Mutating a nanobody against a DUF6984 protein

The target is a DUF6984 domain-containing protein from the Rhizobium/Agrobacterium group: MTVIWRELTAAERQIIQRLVRHASHGNIPATWDSEHYRAAEIDAFGSIRLRPRDKADLAAGAAARPVASAYFDDKEKPDPYGPLVDIILFEAAGVLCELQICRSDGGAILREIEADGIFLITCYEQHG

The starting binder is a nanobody: EVQLVESGGGLVQAGGSLRLSCVASGIKRISLNMAWYRQPPGNERDWVATINGVRTFYADSVKGRFTVSRDNAKNTLYLQMNSLEPEDTATYYCWDAVNNIWGQGTLVTVSS

In silico complex, binder last:
Amino acid sequence: MTVIWRELTAAERQIIQRLVRHASHGNIPATWDSEHYRAAEIDAFGSIRLRPRDKADLAAGAAARPVASAYFDDKEKPDPYGPLVDIILFEAAGVLCELQICRSDGGAILREIEADGIFLITCYEQHG
Amino acid sequence: EVQLVESGGGLVQAGGSLRLSCVASGIKRISLNMAWYRQPPGNERDWVATINGVRTFYADSVKGRFTVSRDNAKNTLYLQMNSLEPEDTATYYCWDAVNNIWGQGTLVTVSS
């Protein structure tokens, strides 16, 4: 399968922007600029790999680690005790590398994720 | 209120295995996003593994050796640690990412 790099959607940009704002530890690179990144879709649930325009894919030896996470309630009738969409932003070597999206029960996502509907945004503690 | 209590730490020889447990009490909305961290002696706390219900994510240093899992009926998070190395010596903490709550930690010492 050929990897297709595209511009980020408005929703992707807004979701990532909100997560980056809550990553309070200063290791998120000053290079977050939504125009600087491209996206490649990696699953049917909306997960994307991220790559800066001026860089090759970060495969070589860099360890990915989570920087922030959030939830989204994709159900028509909200139910905070049922499954939620889990959203986790990853970085490697100071560069954003992946936005992981899946429902906590593994099921299909029932509606489009809206950035202003994500909640319980949490920053992962970072080393270094 | 949610409280997290880790157990299962101890002294083990290199190459050995341990299973850590983290029991959550306080019956509320048990987080579907839980993590393990570790703090080696004299060093900063660092991320080990995350579970978000059905997906698991691991730091490269433990990938293939450690397995995170949960038993929702028991409100318990587990960390199975195999092929332990002296570099795995640390205090291990569970973290509820949703409620931002840490356990007290359990010490794992791996002797060579």

The site spans target strands bearing Tyr71, Asp86, Ile88, Phe90 and Gln100, and loops bearing Ser104 and Thr122 through His127. The nanobody meets it with its three CDR loops and part of its framework. Numbering is sequential along each chain, not by an antibody scheme. All complexes here are modeled, and all binding outcomes are predicted, not measured. Each trial alters the template, the best design so far.

1. Binder Leu32, in CDR1, rests against target Ser104. Does binding rise after Leu32→Ile? No, it is predicted to fall sharply, and leucine stays. No reliable complex emerges. Isoleucine is similarly hydrophobic, so its branching near the backbone may be the trouble.

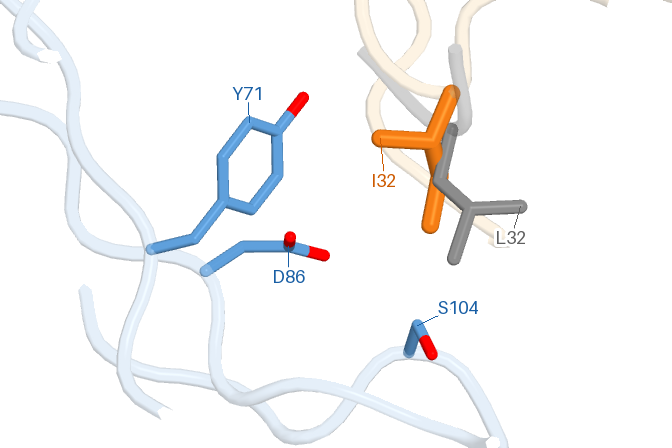
Leu32→Ile near target Tyr71, Asp86 and Ser104, with the old side chain gray, the new one orange and target residues blue. In every panel, a dashed line is a polar contact in that particular model; the text follows the consensus of the predictions, so the two can differ.

2. Binder Arg55, in CDR2, forms a salt bridge with target Asp43, hydrogen-bonds to Gln100 and touches Cys102. Is Arg55→Phe a neutral change? No, it is predicted to be very detrimental, and is dropped. The binder's placement becomes uncertain, perhaps because a rigid ring fits poorly where a flexible chain lay.

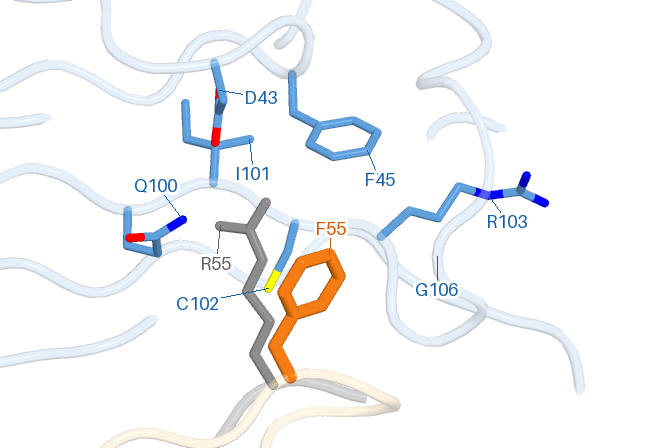
Arg55→Phe near target Asp43, Gln100 and Cys102.

3. Binder Ala97, in CDR3, hydrogen-bonds through its backbone to target Thr122. Does Ala97→Gly make the binder less effective? No, it is predicted to be more effective, and becomes the template. The bond survives, and binder Arg29 gains one to the backbone of target Pro80. Losing the methyl group may let the loop settle more comfortably.

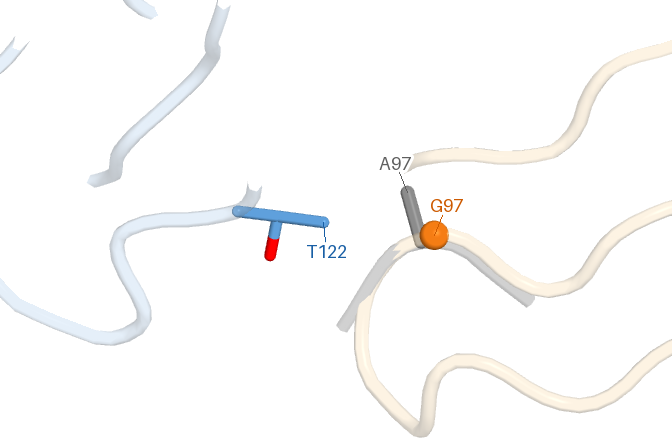
Ala97→Gly beside target Thr122.

4. In this template, binder Arg55 keeps its partners and also reaches target Phe45 and the backbone of Ile101. If Arg55→Phe is introduced now, is binding predicted to drop? Yes, steeply, so arginine stays. Again there is no dependable pose, suggesting that the CDR3 glycine does nothing to accommodate the ring.

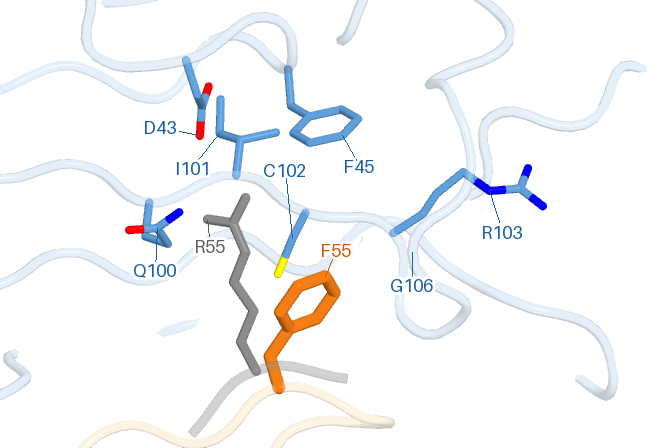
Arg55→Phe near target Asp43, Phe45, Gln100 and Ile101.

5. Binder Thr50, in CDR2, hydrogen-bonds to target Tyr124. Does Thr50→Leu undermine what the template does well? Yes, predicted binding weakens, and threonine is retained. Leucine touches target Ile88 and Tyr124 but cannot make the bond, while binder Trp47 loses target Tyr124 and binder Leu32 loses target Leu84. The added bulk probably disturbs neighboring packing.

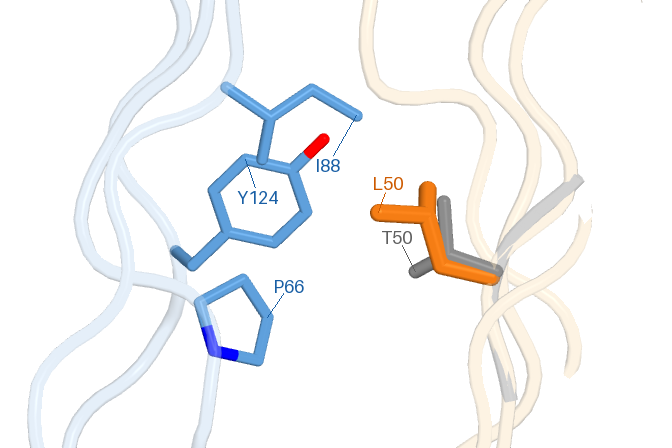
Thr50→Leu near target Pro66, Ile88 and Tyr124.

6. Binder Leu32 now touches target Tyr71 and Leu84, binder Phe57 in CDR2 lies against target Ile88, Phe90 and Gln100, and binder Gly97 bonds to target Thr122. Would Leu32→Asn/Phe57→Ala/Gly97→Ser improve, impair or maintain binding? It is predicted to impair it severely, and the template stands. The model cannot place this variant with confidence. Lost hydrophobic surface is a plausible cause, though no single mutation can be blamed.

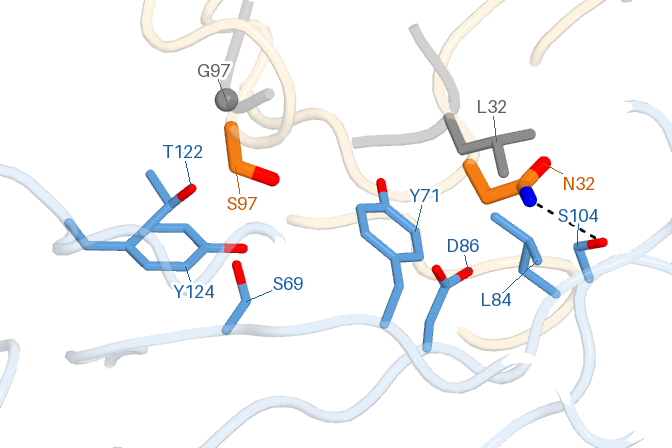
Leu32→Asn/Gly97→Ser near target Tyr71, Leu84 and Thr122.

7. Binder Asn33, in CDR1, hydrogen-bonds to target Ser69 and Tyr124, and through its backbone to Tyr71. Does binding rise after Asn33→Gly? No, the prediction is a large fall, so asparagine remains. No clear binding arrangement is found. Glycine removes the bonding amide and may also loosen the loop.

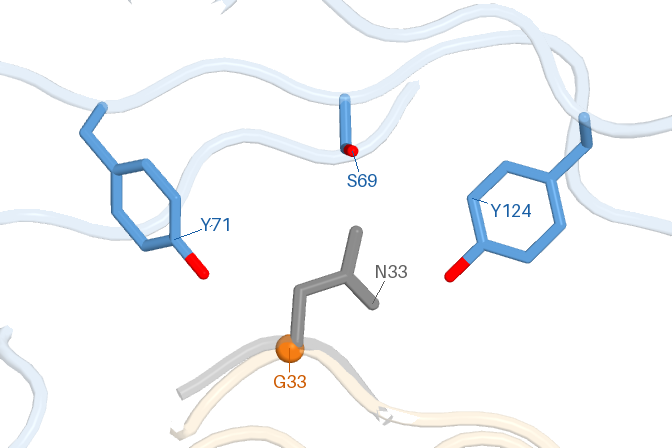
Asn33→Gly, overlaid on the template's pose, near target Ser69, Tyr71 and Tyr124.

8. Binder Val54, in CDR2, touches target Ser104 and Asp105 and shares a backbone-to-backbone hydrogen bond with that serine. Is Val54→Pro neutral for binding? No, it is computed to be highly detrimental, and is set aside. The pose is unreliable. Proline lacks a backbone NH and restricts loop shape, either of which could spoil that pairing.

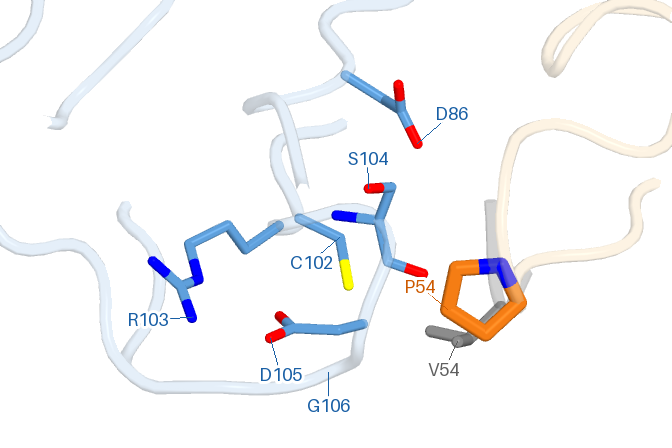
Val54→Pro, overlaid on the template's pose, near target Ser104, Asp105 and Gly106.

9. Binder Gly97 meets target Thr122 through its backbone. Does Gly97→Arg render the binder less effective? Yes, far less in the prediction, so glycine stays. No convincing complex forms. Since glycine also outperforms alanine, there is probably little room for a side chain here.

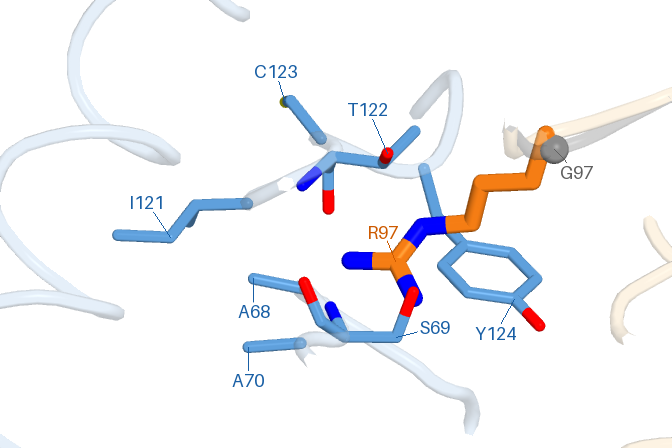
Gly97→Arg, overlaid on the template's pose, near target Ser69, Thr122 and Tyr124.

10. Binder Val98, in CDR3, sits against target Tyr71 and Leu120. With Val98→Ile, is binding predicted to drop? No, it is predicted to rise, and the mutation joins the template. Isoleucine keeps only the contact with target Leu120. Binder Asn33 trades its bond to target Ser69 for bonds to Tyr71 and Thr122, and binder Thr50 packs against target Tyr124, while contacts with target Pro80 and Leu84 lapse. The larger side chain may help by reseating its neighbors.

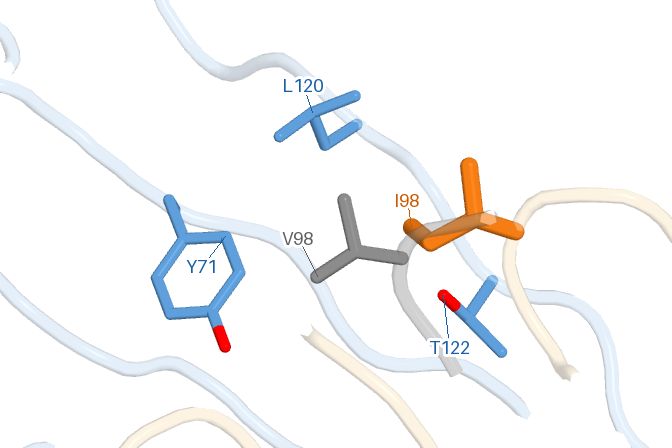
Val98→Ile near target Tyr71, Leu120 and Thr122.

11. Binder Asn52, in CDR2, now hydrogen-bonds to target Ser69. Does Asn52→Ser undermine the template? Yes, predicted binding suffers badly, and asparagine is kept. Serine bonds to target Asp86, binder Asn33 reverts to its earlier bonds, and binder Thr50 loses its packing against target Tyr124. The shorter side chain may undo the preceding rearrangement, though the contacts hardly explain so large a loss.

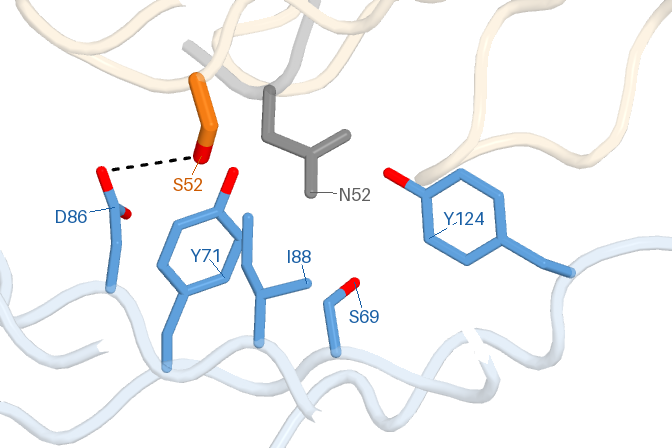
Asn52→Ser near target Ser69, Tyr71 and Asp86.

12. Binder Leu32 touches target Tyr71, binder Asn52 bonds to target Ser69, and binder Arg55 now lies along target Asp86 and Cys102 while bonding to Gln100. Would Leu32→Val/Asn52→Arg/Arg55→Phe improve, impair or maintain binding? It is expected to impair it greatly, and is discarded. There is no trustworthy pose to inspect. The phenylalanine could suffice, given its earlier showing alone, but the other mutations may contribute.

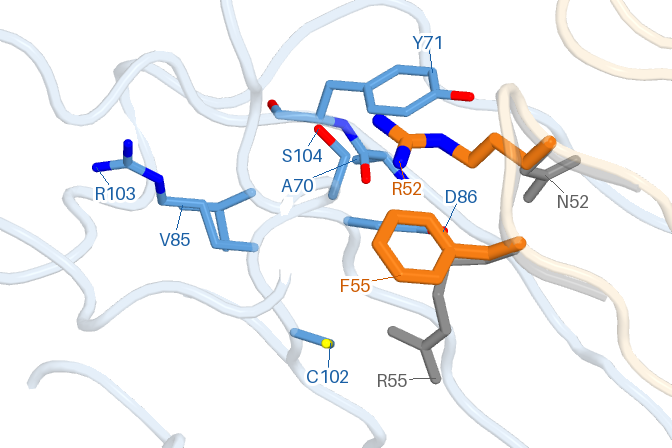
Asn52→Arg/Arg55→Phe, overlaid on the template's pose, near target Tyr71, Asp86 and Cys102.

13. Binder Asn33 bonds to target Tyr71 and Thr122, while binder Asn52 and Arg55 bond to target Ser69 and Gln100, respectively. Does binding rise after Asn33→Ser/Asn52→Arg/Arg55→Lys? No, it is predicted to plunge, leaving the template unchanged. The complex is poorly defined. Although all three positions stay polar, altered reach may break their hydrogen bonds; the individual effects cannot be separated.

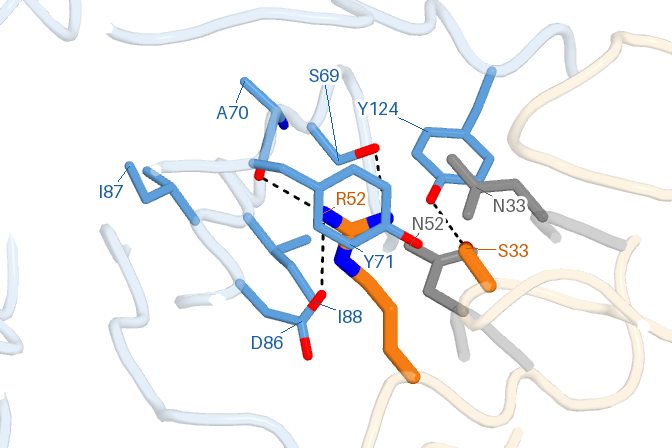
Asn33→Ser/Asn52→Arg near target Ser69, Tyr71, Asp86 and Tyr124.

14. Binder Phe57 covers target Ile88 and Phe90. Is Phe57→Gly a neutral change? No, it is predicted to be strongly detrimental, and the ring stays. The binder finds no settled position, probably because this hydrophobic patch loses its cover.

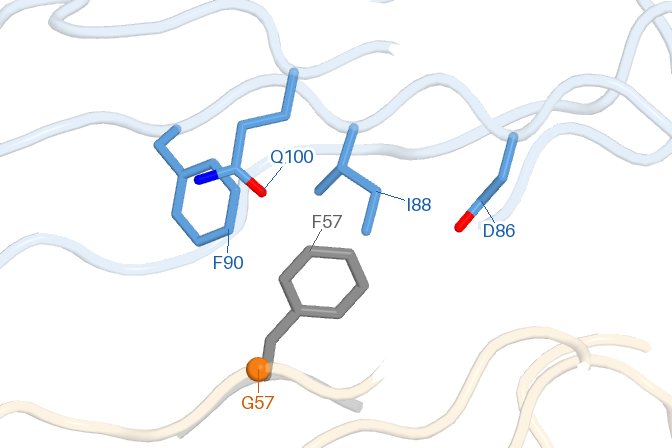
Phe57→Gly near target Ile88, Phe90 and Gln100.

15. Binder Ile30, in CDR1, has no lasting target contact. In CDR2, the backbone of Gly53 bonds to target Tyr71, and binder Arg55 meets target Asp86, Gln100 and Cys102. Does Ile30→Leu/Gly53→Gln/Arg55→Leu make the binder less effective? No, it is predicted to be more effective, and all three enter the template. Binder Leu30 still has no steady partner, Gln53 keeps the backbone bond, and Leu55 nestles against target Asp86, Cys102 and Ser104. Binder Asn52 switches from target Ser69 to Asp86, binder Phe57 exchanges target Phe90 for Gln100, and binder Thr50 stops packing against target Tyr124. No mutation earns sole credit, but position 55 apparently can do without a charge, which suggests phenylalanine's problem is shape.

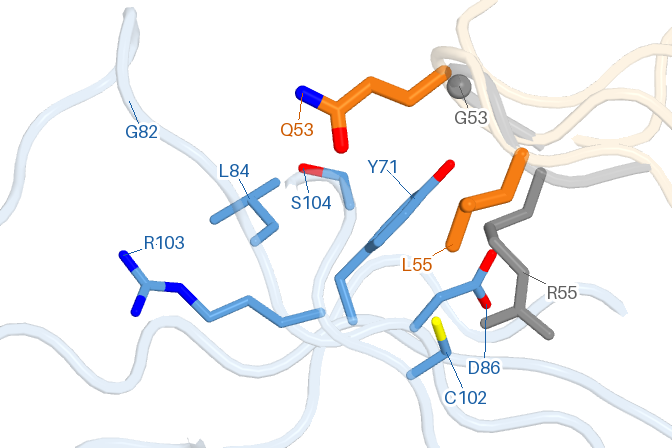
Gly53→Gln/Arg55→Leu near target Tyr71, Asp86, Cys102 and Ser104.

16. Binder Phe57 now touches target Asp86, Ile88 and Gln100. If Phe57→Tyr is introduced, is binding predicted to drop? No, it is predicted to rise, and this becomes the template. The ring contacts target Ile88, Phe90 and Gln100, and a hydrogen bond forms to Asp86. The hydroxyl likely satisfies the patch's polar edge while the ring preserves its packing.

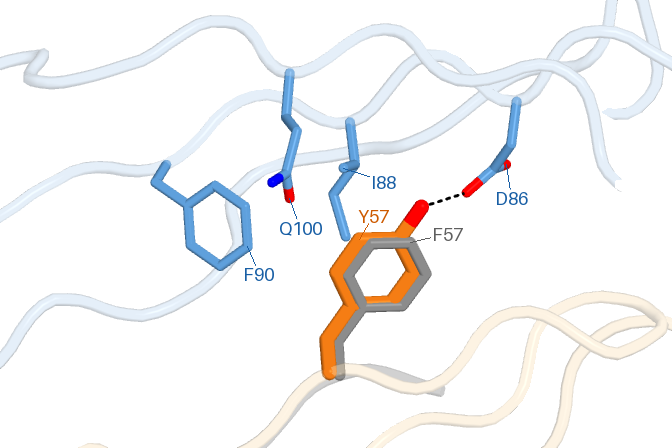
Phe57→Tyr near target Asp86, Ile88, Phe90 and Gln100.

17. Binder Trp95, in CDR3, lies across target Thr122, Cys123 and Tyr124. Does Trp95→Tyr undermine the template? Yes, computed binding is far weaker, so tryptophan stays. Tyrosine bonds to the backbone of target Cys123, and CDR2 gains contacts with target Tyr124 and Asp86. However, binder Arg45 and Asp46 lose their bonds to target His127, and binder Trp47 loses target Tyr124. The broader indole may hold this target loop against the framework.

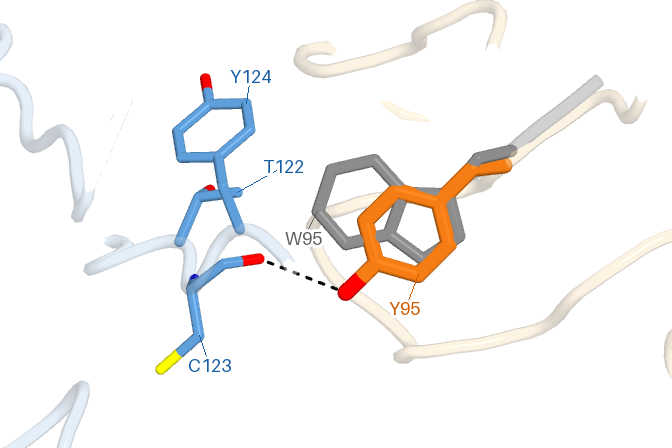
Trp95→Tyr near target Thr122, Cys123 and Tyr124.

The best design, predicted to bind far better than the start through a confidently modeled interface, carries Ile30→Leu/Gly53→Gln/Arg55→Leu/Phe57→Tyr/Ala97→Gly/Val98→Ile: EVQLVESGGGLVQAGGSLRLSCVASGIKRLSLNMAWYRQPPGNERDWVATINQVLTYYADSVKGRFTVSRDNAKNTLYLQMNSLEPEDTATYYCWDGINNIWGQGTLVTVSS

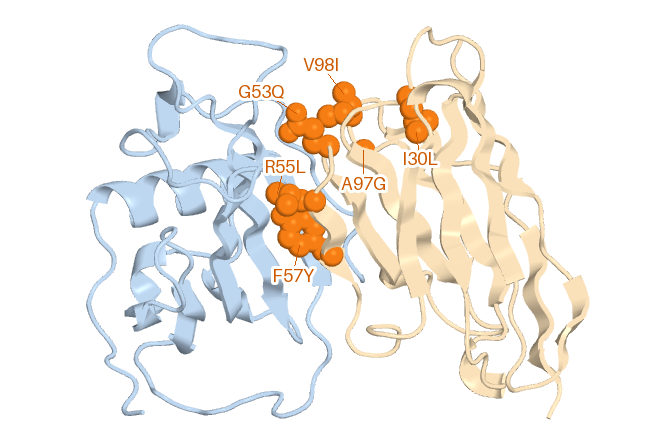
The final complex, with the target pale blue, the binder pale orange and side chains that differ from the start as orange spheres.

What, then, does this target want? The predictions favor aromatic packing by binder Tyr57 over target Ile88 and Phe90, with a hydrogen bond to Asp86, and by binder Trp95 along target Thr122 to Tyr124. They favor the compact hydrogen-bonding side chains of binder Asn33, Thr50 and Asn52, together with Leu32, Gly97 and Ile98. Leucine suits binder position 55, at least alongside Leu30 and Gln53. The framework supplies Trp47 packing and salt bridges to target Arg65 and Glu125, though no trial tests these directly. On the binder, the predictions argue against isoleucine at 32, leucine at 50, proline at 54, phenylalanine at 55 and a large side chain at 97, and against shrinking the side chains at 33, 52, 57 or 95.